# Designing a minibinder against an RES domain-containing protein

The target is an RES domain-containing protein from Verrucomicrobiota.

Target sequence: MSAPETLTVWRLCSRKFAASAFSGEGARLYGGRWSPPGIAAVYCSESRALAALEVLAHIEDTADFAAIPWVARSIDLPVAEIEKPSRVPASWRQFPYIAATQRFGDDWLRTARAVALRLPSAIIPGEFNYLLNPAHPSFPKLRIGKPSPFRFDPRLKGK

Starting minibinder: MKKEVVKRLIGDLDLPSLKKRLKEFGLTEEEAIKNSKKENGYIIIYDKKGEKIVKLLVSPFINF

Computed backbone of the complex, before any changes:
């Protein structure tokens, strides 16, 4: 009998916050595409490359970008604990974020029926981000990788 | 409004461009927190004349 299948997903963070990378505090304070403010959630990406693109989209100044000592951290998800919705709300790619996608994630978080929800990336068609529920009973048992240094190539911000 | 979030963005992320903009417009961190609003996923900081001087996109992909 082989070990249970897992999927490794990724999150970038500043070195300063590496220990709390999976707390869900940022989403609780601020919300995001798939969750409103007021509920903890962790946003991860299927790869470090996608995680890097998500971060790049949110930092406008190259000097700020270079000044932050980034790390990557992984978390291993049991495949059986990943819910893959057949549909997401229409217009989910919209920015500013729409209430329908925030309610969709909020409703899912409240059910606590799985530890992770696979969601489409607005940046790369066919790639996925993962919404994790830190309040799910299985969450404390997930394997989290050691922080590893991550450096953005200076050419990635167009200079 | 979410003063704690703005305080964390200024202090915890330590963004050089934000510090530069506050200095250029003569705002302290306390004034920037007081003169800020959240709009559609952005934190917007206003000067004393009501003009937008800083617009920050905050994302749950960026660590807190």
């Amino acid at each position: 009998m082989s070990a249970p299948e897992t999927l490794t997903v990724w999150r970038l963070c500043s070195r300063k916050f590496a220990a709390s990378a999976f707390s869900g505090e940022g989403a609780r304070l601020y919300g995001g595409r798939w969750s409103p403010p007021g509920i903890a959630a962790v946003y991860c990406s299927e790869s470090r490359a996608l995680a890097a693109l998500e971060v790049l989209a949110h930092i406008e100044d190259t000097a700020d970008f270079a000044a932050i000592p980034w790390v990557a951290r992984s978390i291993d998800l049991p495949v059986a604990e990943i819910e893959k919705p057949s549909r997401v709300p229409a217009s989910w790619r919209q920015f500013p974020y729409i209430a329908a996608t925030q309610r969709f994630g909020d409703d899912w978080l409240r059910t606590a029926r799985a530890v992770a929800l696979r969601l489409p990336s607005a940046i790369i068609p066919g790639e996925f981000n993962y919404l994790l529920n830190p309040a799910h009973p299985s969450f404390p048992k997930l394997r989290i990788g050691k922080p590893s240094p991550f450096r953005f190539d200076p050419r990635l911000k167009g200079k | 409004m979410k003063k704690e979030v703005v305080k964390r963005l200024i202090g915890d992320l330590d963004l050089p461009s934000l510090k530069k903009r506050l200095k250029e417009f003569g705002l302290t961190e306390e004034e920037a927190i007081k003169n800020s609003k959240k709009e559609n996923g952005y934190i917007i900081i206003y000067d004393k004349k009501g003009e937008k001087i800083v617009k920050l996109l905050v994302s749950p992909f960026i660590n807190f």

All structures and outcomes here are computed rather than measured, with effects on binding inferred from the interfaces of predicted complexes.

1. What does K38F+L57A do on the binder's first and third strands? Result: the mutant is a better predicted binder and becomes the baseline. Phe38 packs against target Tyr30, where lysine bonded to the backbone. Ala57 only grazes target His58, whereas leucine lay against His58 and Phe95. Binder Ser59 and Ile62 gain backbone hydrogen bonds to Tyr30. Neither substitution can be credited alone.

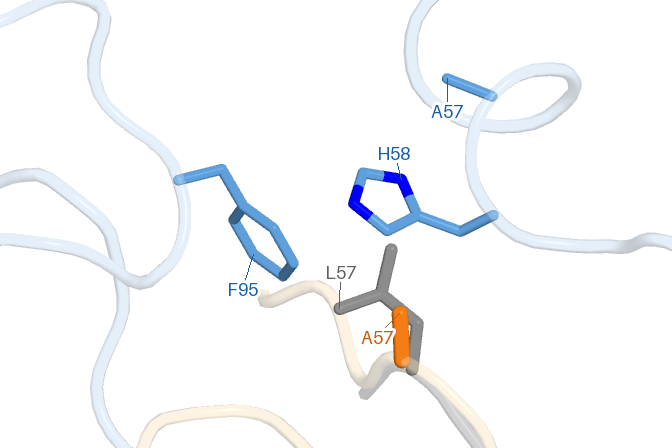
L57A beside target Ala57, His58 and Phe95, with the old side chain gray, the new one orange and target residues blue. Here and below, any dashes link polar atoms that lie close in one sampled model; some don't hold up in repeat predictions, and the text doesn't count them.

2. How do the binder's loops take L15N+S59F? Result: the pair is computed to be strongly unfavorable. Leu15 rested on target Asp64 and Ile68, while Ser59 hydrogen-bonded to target Tyr30 and His58. The mutant cannot be placed reliably, so lost packing or crowding by the ring can only be inferred.

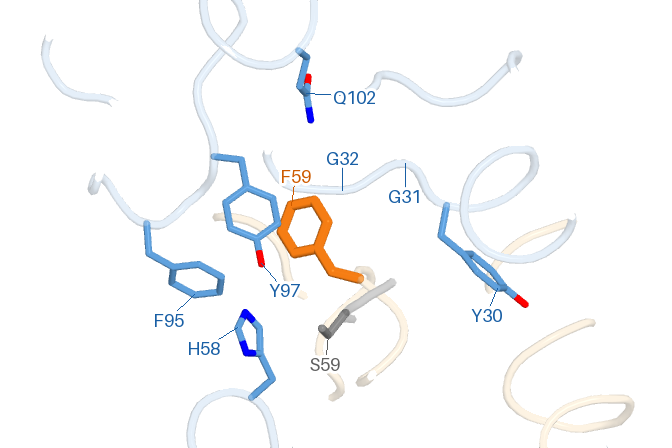
S59F with target Tyr30, His58, Phe95 and Tyr97.

3. What about L15M+A57V+N63M, in two loops and the third strand? Result: this is a poorer predicted binder, with an uncertain position on the target. Binder Asn63 hydrogen-bonded to target Arg11 and the Phe17 backbone, which a methionine side chain is unlikely to do. Altered packing at binder positions 15 and 57 may also contribute.

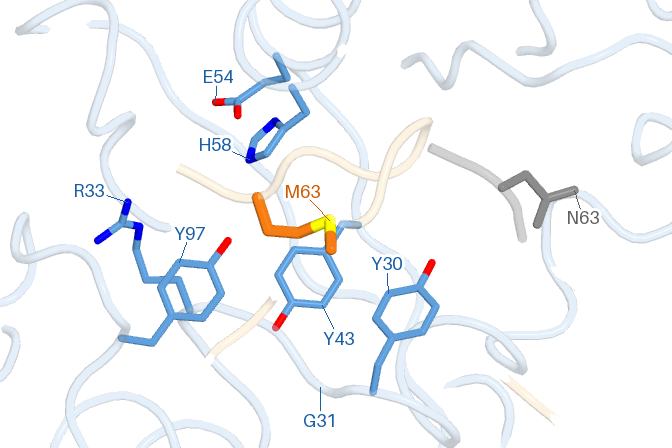
N63M, overlaid on the baseline pose, with target Tyr30, Arg33, Tyr43 and Glu54.

4. How does V58M+I62D fare in the binder's C-terminal loop? Result: it is computed to be unfavorable. Val58 touched target Tyr30, and Ile62 lay against target Val55 and Ile59. No dependable complex emerges, but a carboxylate plausibly suits those hydrophobic neighbours badly.

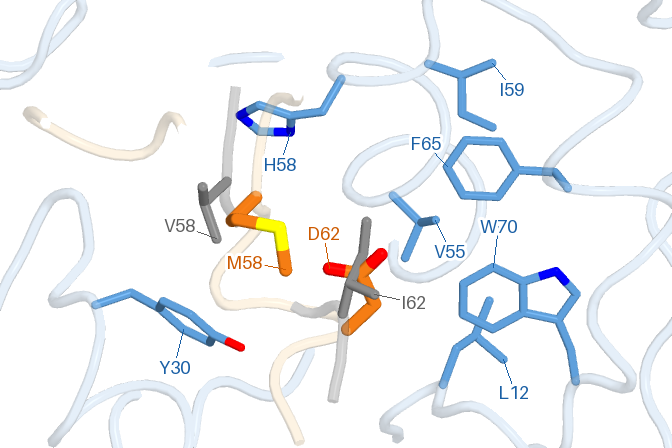
V58M+I62D with target Tyr30, Val55, His58 and Ile59.

5. What follows from P16L+F61S, in the second helix and terminal loop? Result: a much poorer predicted binder, whose placement is unresolved. Binder Pro16 met target Asp64 and Ala67, and Phe61 met target Tyr43, Glu54 and Asn129. Serine probably cannot fill the ring's space, though losing proline may matter too.

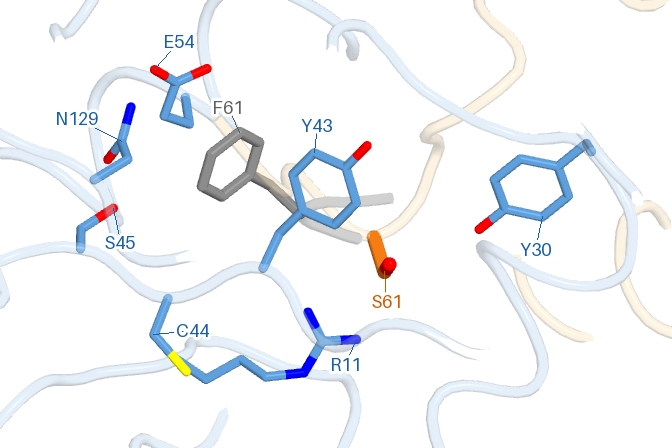
F61S, overlaid on the baseline pose, with target Tyr43, Glu54 and Asn129.

6. And S17R+F64M, in the second helix and at the C terminus? Result: the combination is computed to be unfavorable. Arg17 keeps the backbone hydrogen bond to target Asp64 but loses serine's side-chain bond, and neighbouring Pro16 loses its packing. Met64 leaves target Tyr30 for Phe17, Ser23 and Gly26, apparently without compensating.

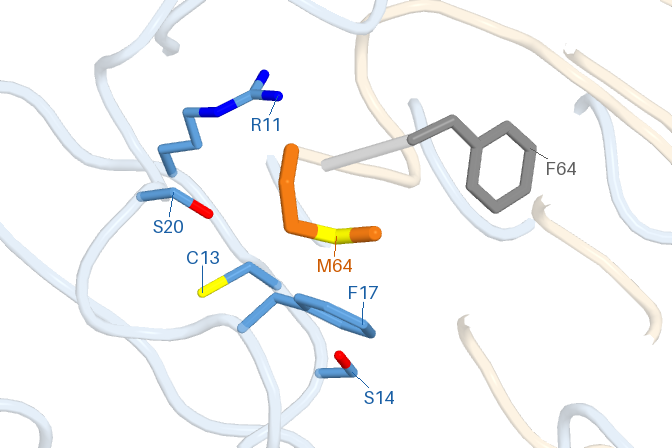
F64M, with the old binder overlaid on the new pose, near target Arg11, Cys13 and Phe17.

7. How do the first two helices respond to D12Y+S17D? Result: the mutant is a poorer predicted binder. Asp12 contacted target Lys16 and Phe17, while Ser17 sat against target Asp61 and Asp64. Another acid there might be repelled, but the new arrangement is too uncertain to tell.

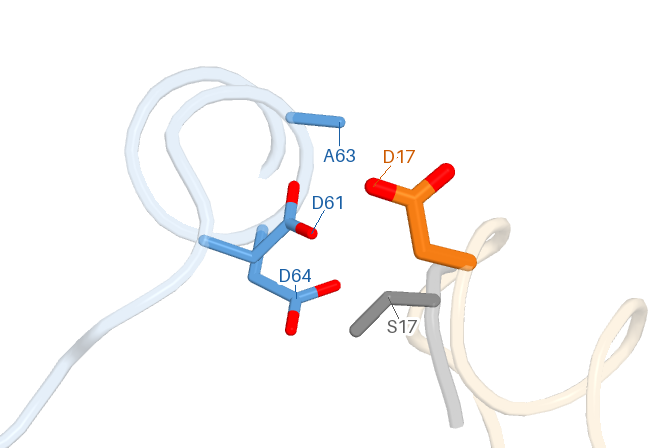
S17D, overlaid on the baseline pose, with target Asp61, Ala63 and Asp64.

8. What of Y42F+P60S, in the second strand and terminal loop? Result: it is computed to be highly unfavorable, and no trustworthy pose is found. Tyr42 leaned on target Phe95, and Pro60 nestled among target Ala27, Tyr30, Gly32 and Tyr43. Serine may sacrifice that fit and the loop's rigidity, although its effect is not isolated.

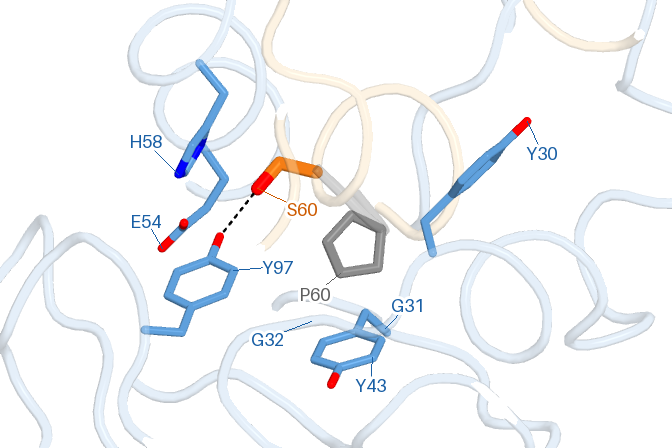
P60S with target Tyr30, Gly31, Gly32 and Tyr43.

9. Where does R8K+F61L+I62V lead, in the first helix and terminal loop? Result: to a better predicted binder, which is the new baseline. Lys8 keeps target Leu29 but releases Glu25. Leu61 retains target Tyr43 and Glu54, trading Asn129 for Cys44, while Val62 adds Glu54 and His58 to Val55 and Ile59. Target Tyr30 loses contacts with the loop but gains hydrogen bonds from binder Leu9 and Asp12. Smaller hydrophobic side chains may let the binder settle differently.

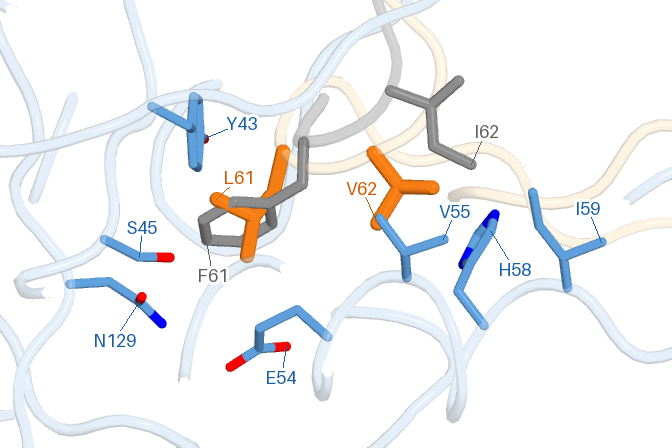
F61L+I62V with target Tyr43, Glu54, Val55, His58 and Ile59.

10. What does D12I do alone in the first helix? Result: it is computed to be strongly unfavorable, leaving the binding geometry in doubt. Asp12 contacted target Lys16 and Phe17 and hydrogen-bonded to Tyr30. Isoleucine's side chain cannot make that bond, which is a likely reason.

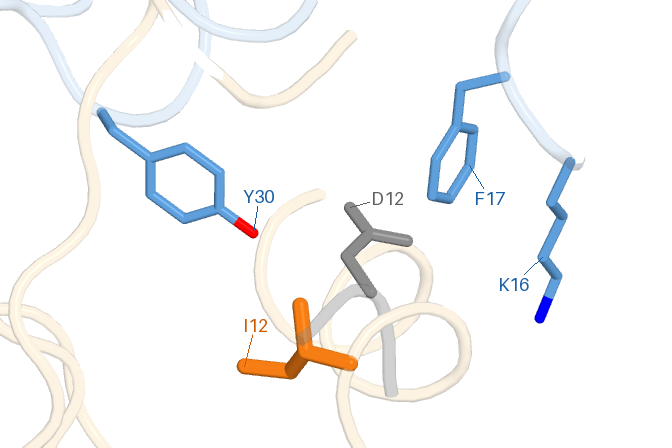
D12I with target Lys16, Phe17 and Tyr30.

11. And L15R, in the loop after that helix? Result: the mutant is a much better predicted binder and is carried forward as the baseline. Leucine packed against target Asp64, and arginine reaches Ile59 as well. Its long chain and positive charge plausibly suit a hydrophobic residue beside an acid, although no salt bridge is modelled.

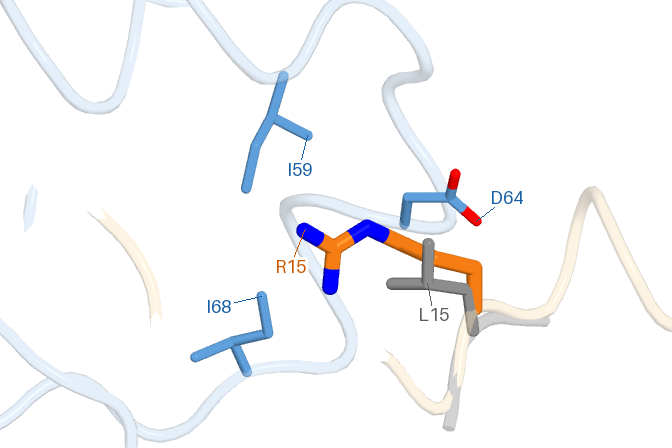
L15R with target Ile59, Asp64 and Ile68.

12. How does the terminal loop take P60F+L61M? Result: the pair is computed to be very unfavorable. The binder shifts: Phe60 lies on target Phe17, away from proline's site at Ala27, Gly31, Gly32 and Tyr43. Met61 merely brushes target Leu12, giving up Tyr43, Glu54 and Asn129. The proline site may be too tight for a phenyl ring.

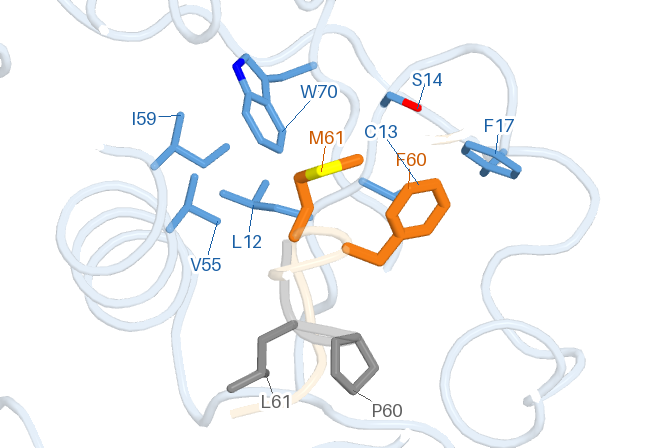
P60F+L61M, with the old binder overlaid on the new pose, near target Leu12, Phe17 and Trp70.

13. What happens with L56A on the third strand? Result: it gives a poorer predicted binder. Leu56 scarcely reached target Asp64, alanine makes no consistent contact, and binder Asp14 gains a salt bridge to target Lys16. These contacts do not explain the decline.

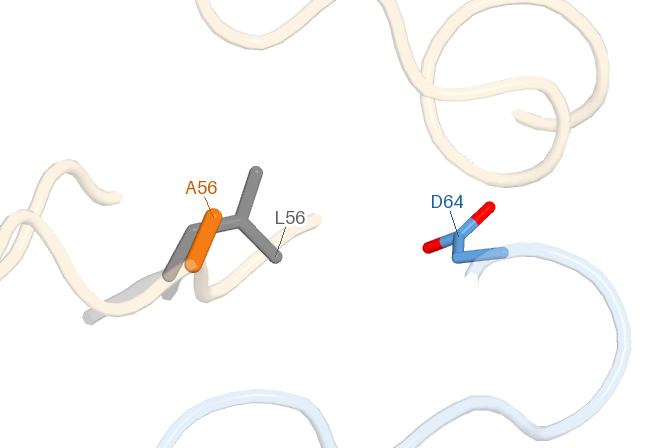
L56A with target Asp64.

14. What about G11N+V58I+V62K, in the first helix and terminal loop? Result: this is a far poorer predicted binder. Asn11 and Ile58 preserve contacts with target Lys16 and Tyr30, respectively. Lys62 stays against target Val55, His58 and Trp70 but loses Ile59. Burying charge there may be costly, though the other substitutions cannot be excluded.

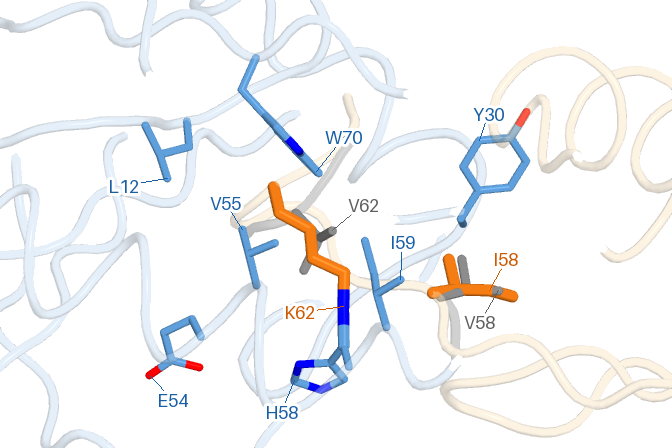
V58I+V62K with target Tyr30, Val55, Ile59 and Trp70.

15. How does L9R+D12W+F64K fare, in the first helix and at the C terminus? Result: it is computed to be highly unfavorable. Arg9 leaves target Tyr30 for a salt bridge with Glu25, close to the like-charged Arg28. Trp12 still bonds to Tyr30 but loses target Lys16 and Phe17, and Lys64 loses target Arg11 and Tyr30. Reduced packing around Tyr30 may outweigh the new contacts.

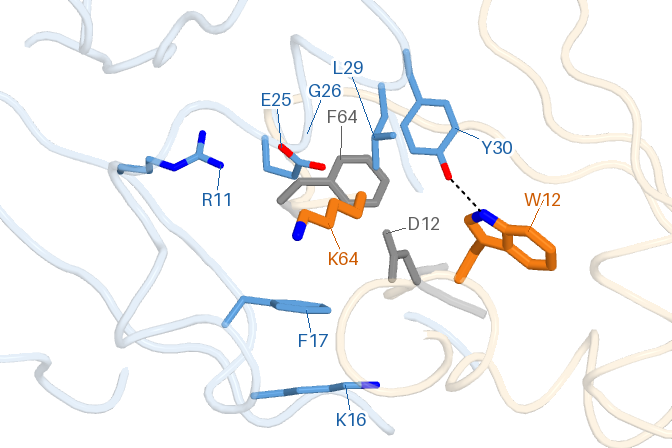
D12W+F64K with target Arg11, Lys16, Phe17 and Tyr30.

16. What does L56F do on the third strand? Result: predicted binding is essentially unchanged, and the baseline keeps leucine. Like leucine, phenylalanine only skims target Asp64, so the ring seems to add little.

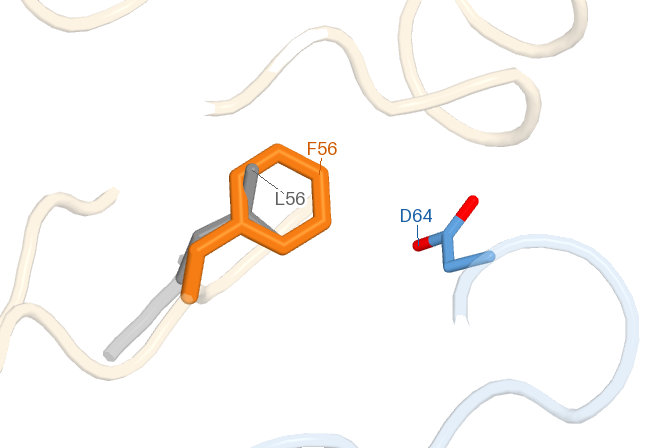
L56F with target Asp64.

17. And G41Y, in the loop before the second strand? Result: the mutant is a much poorer predicted binder. Glycine hardly touched the target, whereas tyrosine packs against its Gly31, Phe95 and Tyr97 and hydrogen-bonds to Gln102. However, binder Asn40 loses its packing and hydrogen bonds with Tyr97, suggesting that the ring displaces something more valuable.

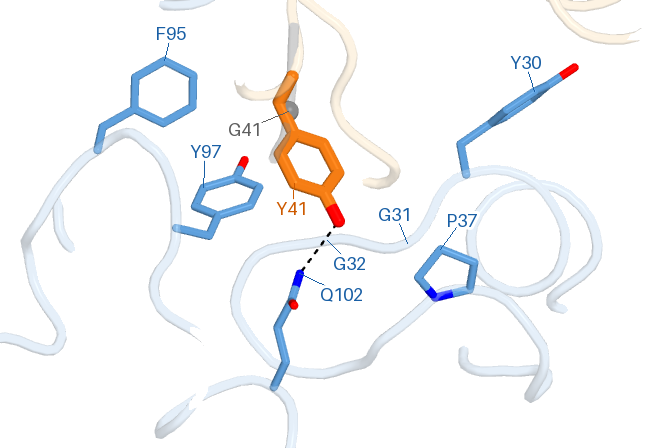
G41Y with target Gly31, Phe95, Tyr97 and Gln102.

18. What comes of L9M+G11D+V58R, in the first helix and terminal loop? Result: the set is computed to be strongly unfavorable. Met9 and Asp11 lose backbone hydrogen bonds to target Tyr30 and Lys16, respectively, and Arg58 only grazes Tyr30, where valine packed. The whole binder moves, obscuring each substitution's share.

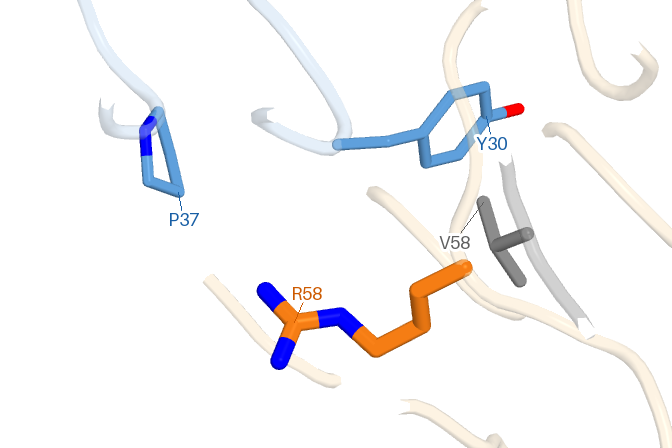
V58R with target Tyr30 and Pro37.

The best design overall is mutant 11, carrying R8K+L15R+K38F+L57A+F61L+I62V. It is a much better predicted binder than the start, with a confidently modelled interface.

Final sequence: MKKEVVKKLIGDLDRPSLKKRLKEFGLTEEEAIKNSKFENGYIIIYDKKGEKIVKLAVSPLVNF

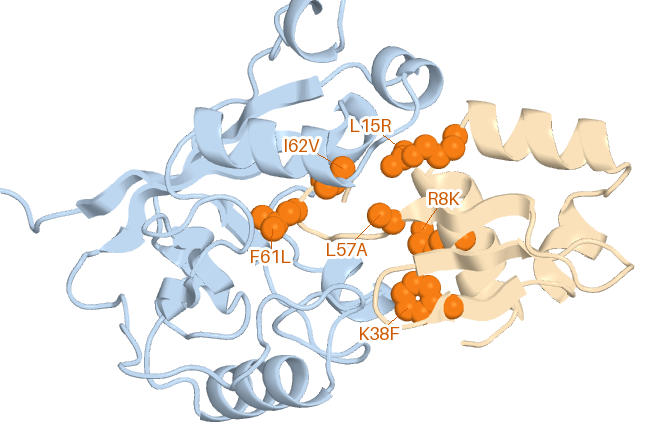
The final complex, with the target pale blue, the binder pale orange and side chains that differ from the start as orange spheres.

What does this target want from a binder? The predictions favor a compact, hydrophobic terminal loop: Pro60 and Leu61 against target Tyr43, and Val62 against target Val55, His58, Ile59 and Trp70. They favor surrounding target Tyr30 with the binder's nonpolar Leu9, Val58 and Phe64. These preferences come from combined substitutions, so each is tentative. Single substitutions give clearer support for a long, positive Arg15 near target Ile59 and Asp64, a hydrogen-bonding Asp12, a large hydrophobic residue at position 56, and glycine at 41, beside Asn40's bonds to target Tyr97.

The predictions argue against charge at binder position 62, bulky rings at 41, 59 or 60, and replacing the small, polar Ser17 beside target Asp64, though of these only position 41 is tested alone. They also caution against adding contacts at the expense of existing backbone hydrogen bonds.